# Recognition of a Mycoavidus tail fiber assembly protein by a minibinder

The binder covered an extended surface of the Mycoavidus tail fiber assembly protein, running from a largely hydrophobic patch near the amino terminus, past a tryptophan-bearing strand, to a helix with both charged and aliphatic side chains.

Target: MTFYYSKSEPGFYCVGIHGDNIPKDAVSITQEEHTALLNAQSKGKWIQSNENGYPVAVDPPPLTPEEWADINLRCRQARLSQAALKVAPLQDAVDLNIATDDEKQLLKEWKLYRVALNRIEQHSSLSAEIEWPKPPDEN

Starting binder, 69 residues: MKFSKEDLEYFKELARQYVIGEISKDEAIEKLREVAESKNVSEEDIIQAFLASLQAAYQLPEYRISIRQ

The predicted pose of the binder on its target:
């Protein structure tokens, strides 16, 4: 099966799937070339057109502040959600007076982690790469 | 053409879920197959549609960060 690459609507296309919707500027590439380009992308390379419109793998551009903000807000929410799930059973054990000493300590550690997450903006810009606090179970 | 633009955007979403680890490759392909059920496409066409969708997924900021050292 032959693949195509378009500069104007960046991406790979094939006739069997995209038909007449393949952009008119698209150039054909072999399946072997497509596989090689996908492998390069999976390892962090970026695909762009060369002078002749053919796709080549190059070093990627840096993430923009808007991209960082979007990623960091989602990451904080995911980490807060994880922390809530970890805290709930530990808090129940404490509330019922059946928590072990290890469970009490772990509860404190998860609560400190959750406080650090909620305060991340005091020490970091959400529009840039953040060094995240480590969760208690990261090993 | 065998798939609508909406279908192709869904396939890109499936590829995204696969590359960030939310679903397996087999799960992504099965969901693609469900969309293709009424469209008289081959198994090879389904696999190739998935492969064509991976390009955009590998460019996502979430994925690009996950593979950095």
């Amino acid at each position: 099966m032959t693949f195509y690459y378009s500069k104007s609507e960046p991406g790979f296309y094939c006739v069997g799937i995209h038909g007449d919707n393949i952009p008119k500027d698209a150039v054909s590439i072999t399946q072997e070339e497509h596989t090689a380009l996908l492998n390069a992308q999976s390892k962090g390379k970026w695909i762009q057109s060369n002078e002749n419109g053919y796709p080549v793998a190059v070093d990627p551009p840096p993430l923009t502040p808007e991209e960082w903000a979007d990623i960091n807000l989602r990451c904080r929410q995911a980490r807060l959600s994880q922390a809530a799930l970890k805290v709930a059973p530990l808090q129940d054990a404490v509330d019922l007076n059946i928590a072990t000493d290890d469970e009490k300590q772990l509860l404190k550690e998860w609560k400190l982690y959750r406080v650090a997450l909620n305060r991340i903006e005091q020490h970091s810009s959400l529009s840039a790469e953040i060094e995240w606090p480590k969760p208690p179970d990261e090993n | 053409m065998k798939f609508s633009k909406e279908d192709l955007e869904y396939f890109k979403e499936l590829a995204r879920q696969y590359v960030i680890g939310e679903i397996s490759k087999d799960e992504a392909i099965e969901k693609l197959r469900e969309v293709a059920e009424s469209k008289n496409v081959s198994e090879e066409d389904i696999i190739q549609a998935f492969l064509a969708s991976l390009q955009a997924a590998y460019q996502l900021p979430e994925y690009r960060i996950s593979i950095r050292q």

All structures and binding changes were computed predictions, not laboratory measurements. Each trial made substitutions in the best binder so far, called the reference.

## Trial 1

Asparagine in place of Tyr58 accompanied tryptophan in place of Arg64. The tyrosine had touched target Leu38, Gln41 and Ser42; the arginine had met target Trp46 and Leu63 and hydrogen-bonded to the Pro61 backbone. Predicted binding came out weaker than for the reference. No reliable pose emerged, so neither loss could be singled out.

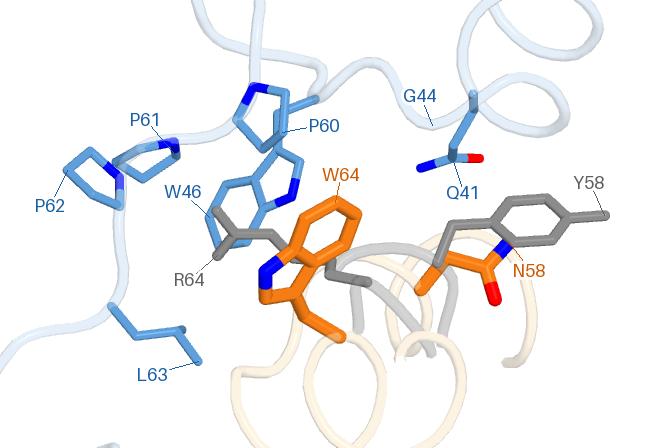
Trp64 and Asn58 near target Gln41, Trp46 and Pro61, with old side chains gray, new ones orange and target residues blue. Each close-up shows one of several predicted models, with close polar atoms joined by dashes; a bond that most other predictions lack is treated as absent in the text.

## Trial 2

Leucine went in place of Gln55, which had touched target Phe12, and tyrosine in place of Ile65, which had met target Leu63, Trp68 and Ile71. Against the reference, the prediction was a tie. Leu55 added target Tyr5, Gly11 and Ile47, but Tyr65 lost Leu63, so gains and losses may have cancelled.

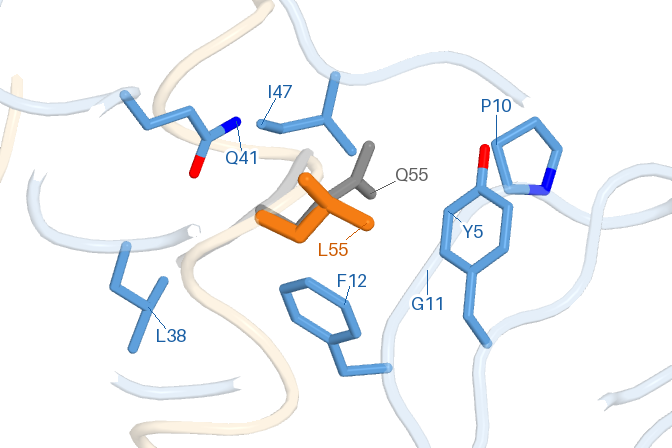
Leucine in place of Gln55, near target Tyr5, Phe12 and Ile47.

## Trial 3

Glutamate in place of Leu51 came with leucine in place of Ile67; the originals had rested on target Leu38 and Lys43, respectively. The pair left modelled binding essentially unchanged. Leu67 kept its partner while Glu51 only grazed the surface, suggesting that packing at position 51 mattered little.

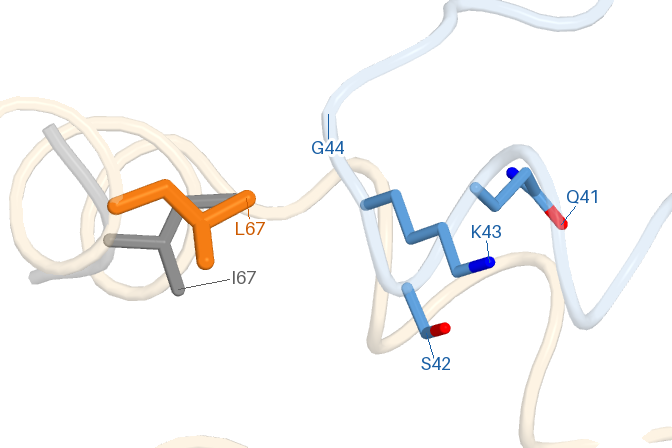
Leucine in place of Ile67, near target Lys43.

## Trial 4

Lysine stood in place of Leu8, which had skimmed target Ile17 and His18, and leucine in place of Tyr58, a partner of target Leu38, Gln41 and Ser42. Predicted binding came out far weaker. The binder could not be placed confidently, leaving the cause open.

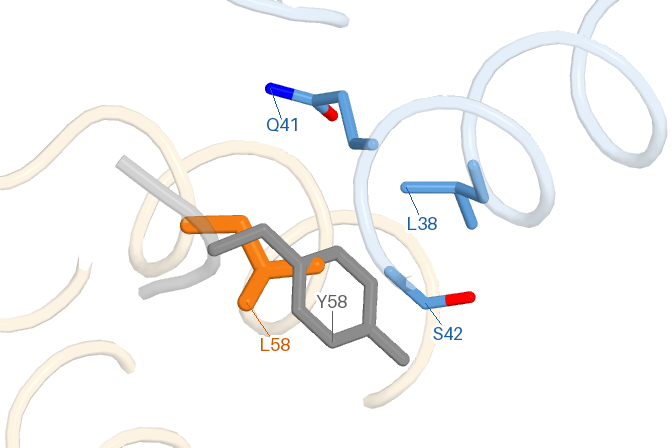
Leucine in place of Tyr58, overlaid on the reference pose near target Leu38, Gln41 and Ser42.

## Trial 5

Histidine went in place of both Lys2, which had brushed target Gly16 and Ile17, and Tyr63, which had lain against target Ser42 and hydrogen-bonded to its backbone. The reference held a large predicted advantage. No dependable pose formed; the shorter His63 may have missed that bond.

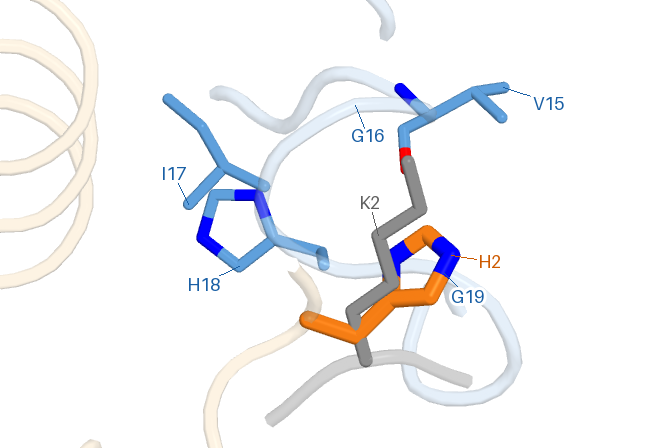
Histidine in place of Lys2, near target Gly16 and Ile17.

## Trial 6

Asparagine in place of Gln55 and threonine in place of Tyr63 shortened residues that had together contacted target Phe12, Gln41 and Ser42. The pair reduced computed binding. The pose was uncertain, though lost reach was a plausible cause, and the starting binder remained the reference.

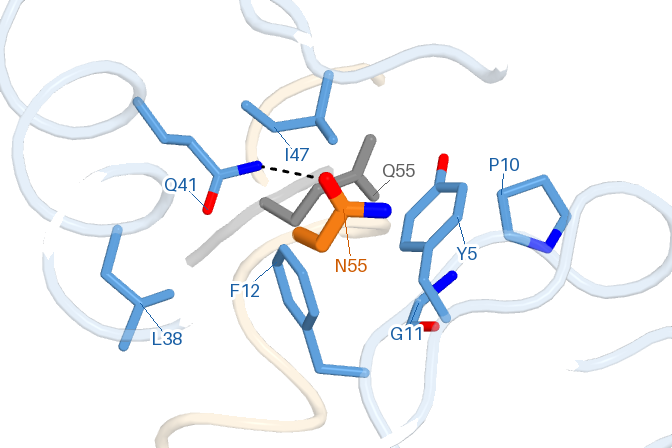
Asparagine in place of Gln55, near target Phe12 and Gln41.

## Trial 7

Proline went in place of Gln55, which had touched target Phe12 and bonded through its backbone to Gln41, and phenylalanine in place of Tyr58, which had met target Leu38, Gln41 and Ser42. Predicted binding came out stronger, and this variant became the reference.

The pose shifted. Pro55 lay against target Gly11, Phe12 and Gln41, and Phe58 against Gln41, while the backbones of binder Lys2 and Phe3 hydrogen-bonded to target Ile17 and Asn21. Proline can bend a helix and may have reseated the binder, but neither substitution was tested alone.

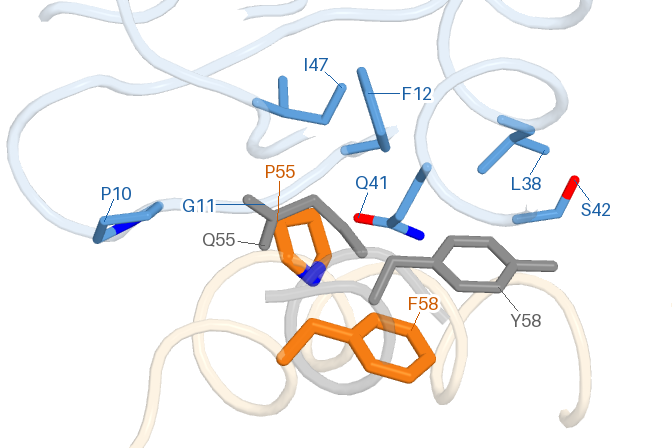
Pro55 and Phe58 in place of glutamine and tyrosine, near target Phe12 and Gln41.

## Trial 8

Isoleucine stood in place of binder Phe3, which had rested on target Ile17, and tyrosine in place of Ile65, by then against target Asp70, Ile71 and Arg74. The prediction heavily favored the reference. The variant lacked a credible pose. Tyr65 had been tolerated in trial 2, so the lost ring at position 3 or the shifted interface may have mattered.

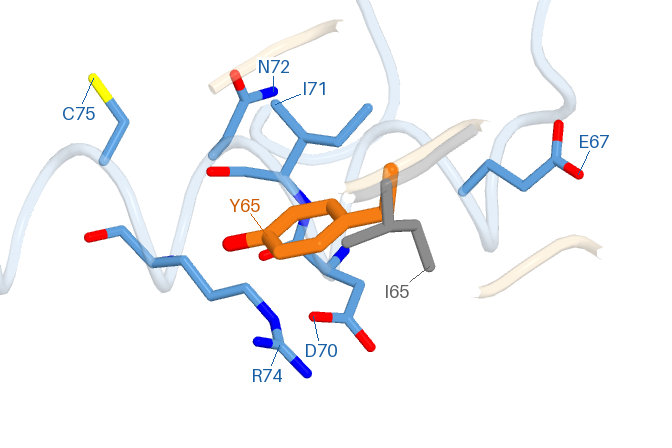
Tyrosine in place of Ile65, overlaid on the reference pose near target Asp70, Ile71 and Arg74.

## Trial 9

Serine in place of Lys2 accompanied leucine in place of Gln48. Both originals had engaged target Ile17, the lysine through a backbone hydrogen bond. The pair greatly boosted predicted binding and was carried forward.

Both new residues made only glancing contact. Elsewhere, binder Pro55 reached target Leu38, and both Pro55 and Gln59 gained hydrogen bonds to target Gln41. The benefit may have been indirect, since local contacts did not explain it.

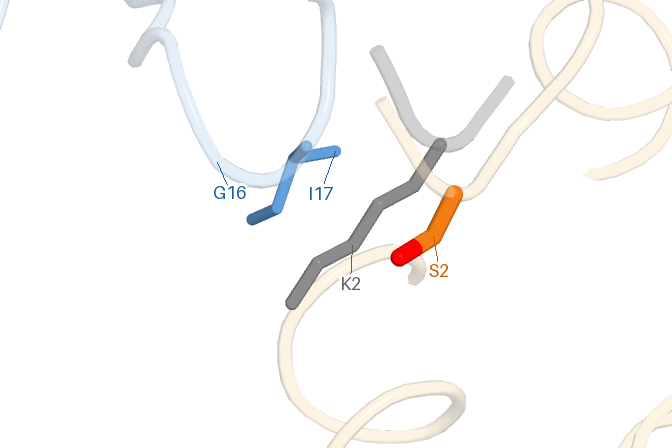
Serine in place of Lys2, near target Gly16 and Ile17.

## Trial 10

Methionine went in place of Phe58, which had grazed target Gln41, and leucine in place of Ile65, which had met target Asp70 and Ile71. Modelled binding came out far weaker. No trustworthy pose resulted; leucine's different branching perhaps fitted the target helix poorly.

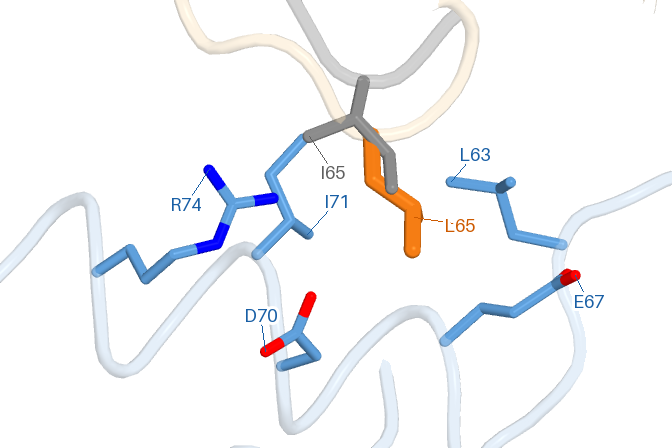
Leucine in place of Ile65, near target Asp70 and Ile71.

## Trial 11

Leucine stood in place of both binder Met1, which had no steady partner, and Ile65, which had touched target Asp70 and Ile71. The computed advantage went to the reference by a wide margin. Leu65 kept both partners and added target Glu67 and Arg74, so contacts offered no explanation, although its recurrence from trial 10 cast suspicion on it.

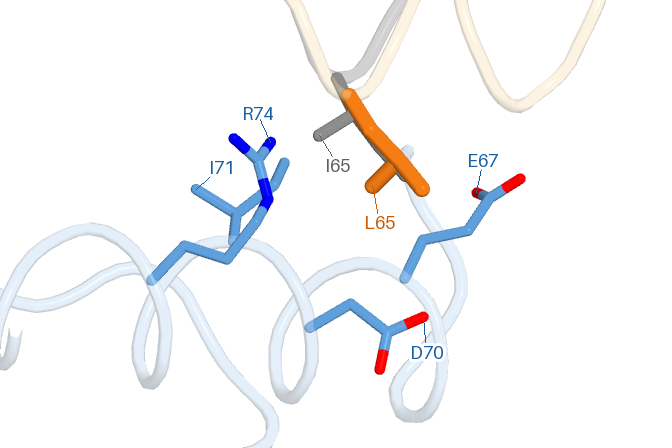
Leucine in place of Ile65, near target Glu67, Ile71 and Arg74.

## Trial 12

Glutamate went in place of Ser2, which had brushed target Gly16, and leucine in place of Pro55, which had lain on target Phe12 and Leu38. The pair sharply reduced predicted binding. Glu2 reached target Gly19 and Leu55 repeated its trial 2 contacts, but the pose shifted, and binder Leu8 and Arg68 lost packing. Local bulk may have cost fit at both ends.

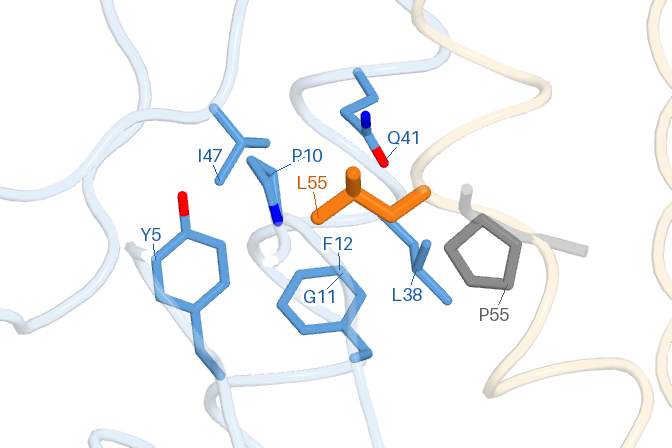
Leucine in place of Pro55, near target Tyr5, Phe12 and Ile47.

## Trial 13

Asparagine in place of Gln59 came with lysine in place of Ile65. The glutamine had rested on target Trp46 and hydrogen-bonded to Gln41 and the Ile47 backbone; the isoleucine had met target Asp70 and Ile71. Predicted binding came out far weaker. The pose was unresolved, but asparagine, one methylene shorter, might not have spanned both bonds.

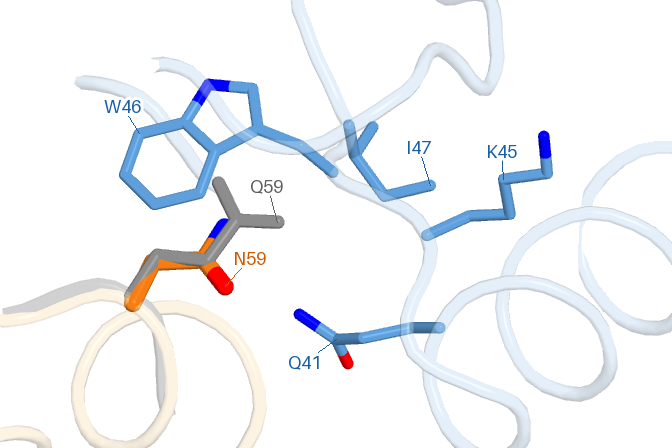
Asparagine in place of Gln59, overlaid on the reference pose near target Gln41, Trp46 and Ile47.

## Trial 14

Serine stood in place of Leu8, which had packed against target His18 and Asn21, and leucine in place of Gln59, the link between target Gln41 and Ile47. The reference was far ahead in predicted binding. No firm pose emerged. Serine offers little packing surface and leucine's side chain cannot hydrogen-bond, so either could have contributed.

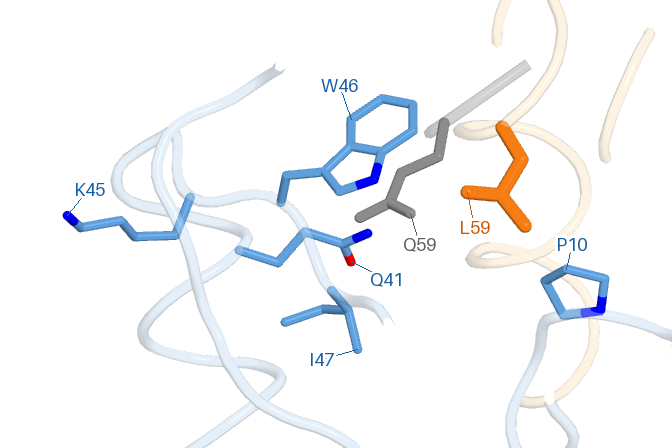
Leucine in place of Gln59, overlaid on the reference pose near target Gln41, Trp46 and Ile47.

## Trial 15

Isoleucine went in place of Leu48, which had skimmed target Ile17, and glycine in place of Arg64, which had engaged target Trp46, Pro61 and Leu63. The pair greatly reduced modelled binding. Placement was unreliable, as in trial 1, which also removed Arg64. Glycine probably forfeited those contacts and may have loosened the helix.

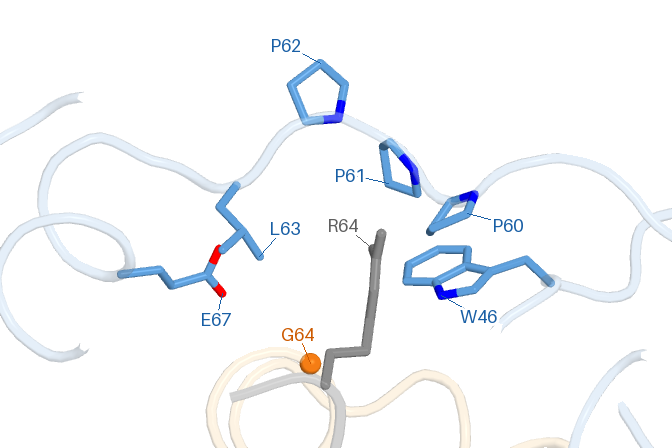
Glycine in place of Arg64, near target Trp46, Pro61 and Leu63.

## Trial 16

Methionine stood in place of binder Phe3, a partner of target Ile17, and valine in place of Ile65, a partner of target Asp70 and Ile71. Computed binding came out far weaker. Both new residues kept those contacts, but binder Pro55 lost target Leu38 and Gln59 lost its bond to target Gln41, suggesting a loosened center.

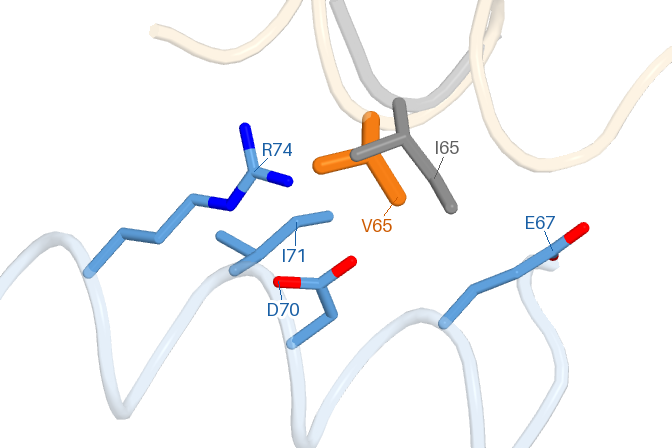
Valine in place of Ile65, near target Asp70 and Ile71.

## Trial 17

Leucine went in place of Ala52, which had scarcely reached target Phe12, Ile17 and His18, and asparagine in place of Arg68, which had met target Leu63, Trp68 and Ile71 and formed a salt bridge with Glu129. The predicted advantage went to the variant, which became the reference.

Leu52 nestled among target Phe3, Phe12, Cys14, Ile17 and His18, while Asn68 kept only Ile71. Filling that hydrophobic patch probably outweighed the lost salt bridge, though the two effects were not separated.

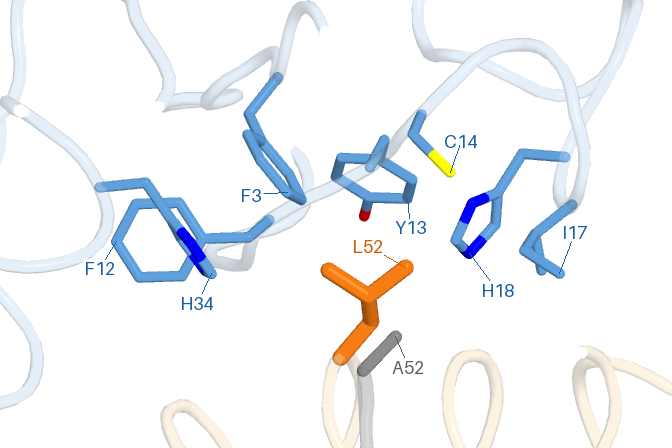
Leucine in place of Ala52, near target Phe3, Phe12, Cys14 and Ile17.

## Trial 18

Leucine in place of Lys5 accompanied methionine in place of Phe58; the originals had brushed target Asn21 and Gln41, respectively. The pair left predicted binding about as it was, and the reference stood. Both contacts became fuller, apparently to little effect. Tolerance of Met58 pointed further toward Leu65 as the liability in trial 10.

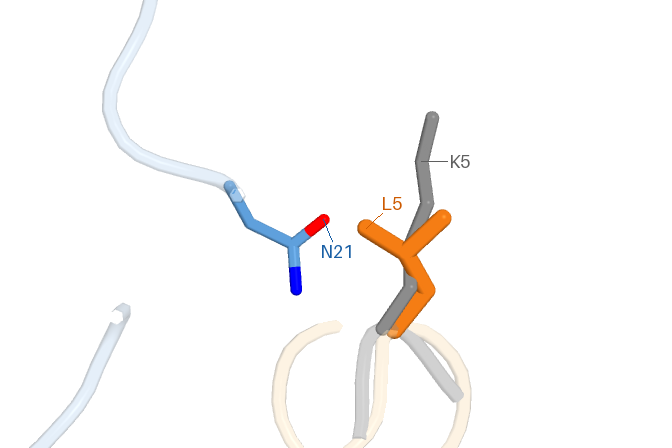
Leucine in place of Lys5, near target Asn21.

## What the target favored

The best design came from trial 17, with predicted binding far stronger than at the start. It carried the substitutions to Ser2, Leu48, Leu52, Pro55, Phe58 and Asn68.

Final binder: MSFSKEDLEYFKELARQYVIGEISKDEAIEKLREVAESKNVSEEDIILAFLLSLPAAFQLPEYRISINQ

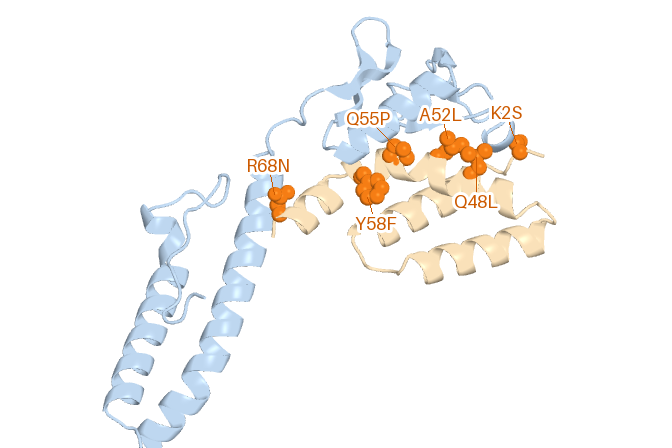
The final complex, with the target pale blue, the binder pale orange and side chains that differ from the start as orange spheres.

The predictions favored hydrophobic side chains at binder positions 3, 8, 48 and 52, covering the region around target Ile17 and His18, and a compact proline at 55 against target Phe12 and Leu38. Polar recognition rested on binder Gln59, long enough to link target Gln41 with the Ile47 backbone, and Arg64, which lay on target Trp46, bonded to the Pro61 backbone and paired with Glu67. Isoleucine at 65 suited the helix around target Ile71.

Because substitutions came in pairs, individual preferences remained inferences. With that caution, the predictions argued against replacing binder Phe3, Tyr63, Gln59 or Arg64, exchanging Pro55 for leucine, or altering Ile65 in the later pose, even conservatively. Added local contacts were no guarantee of stronger predicted binding.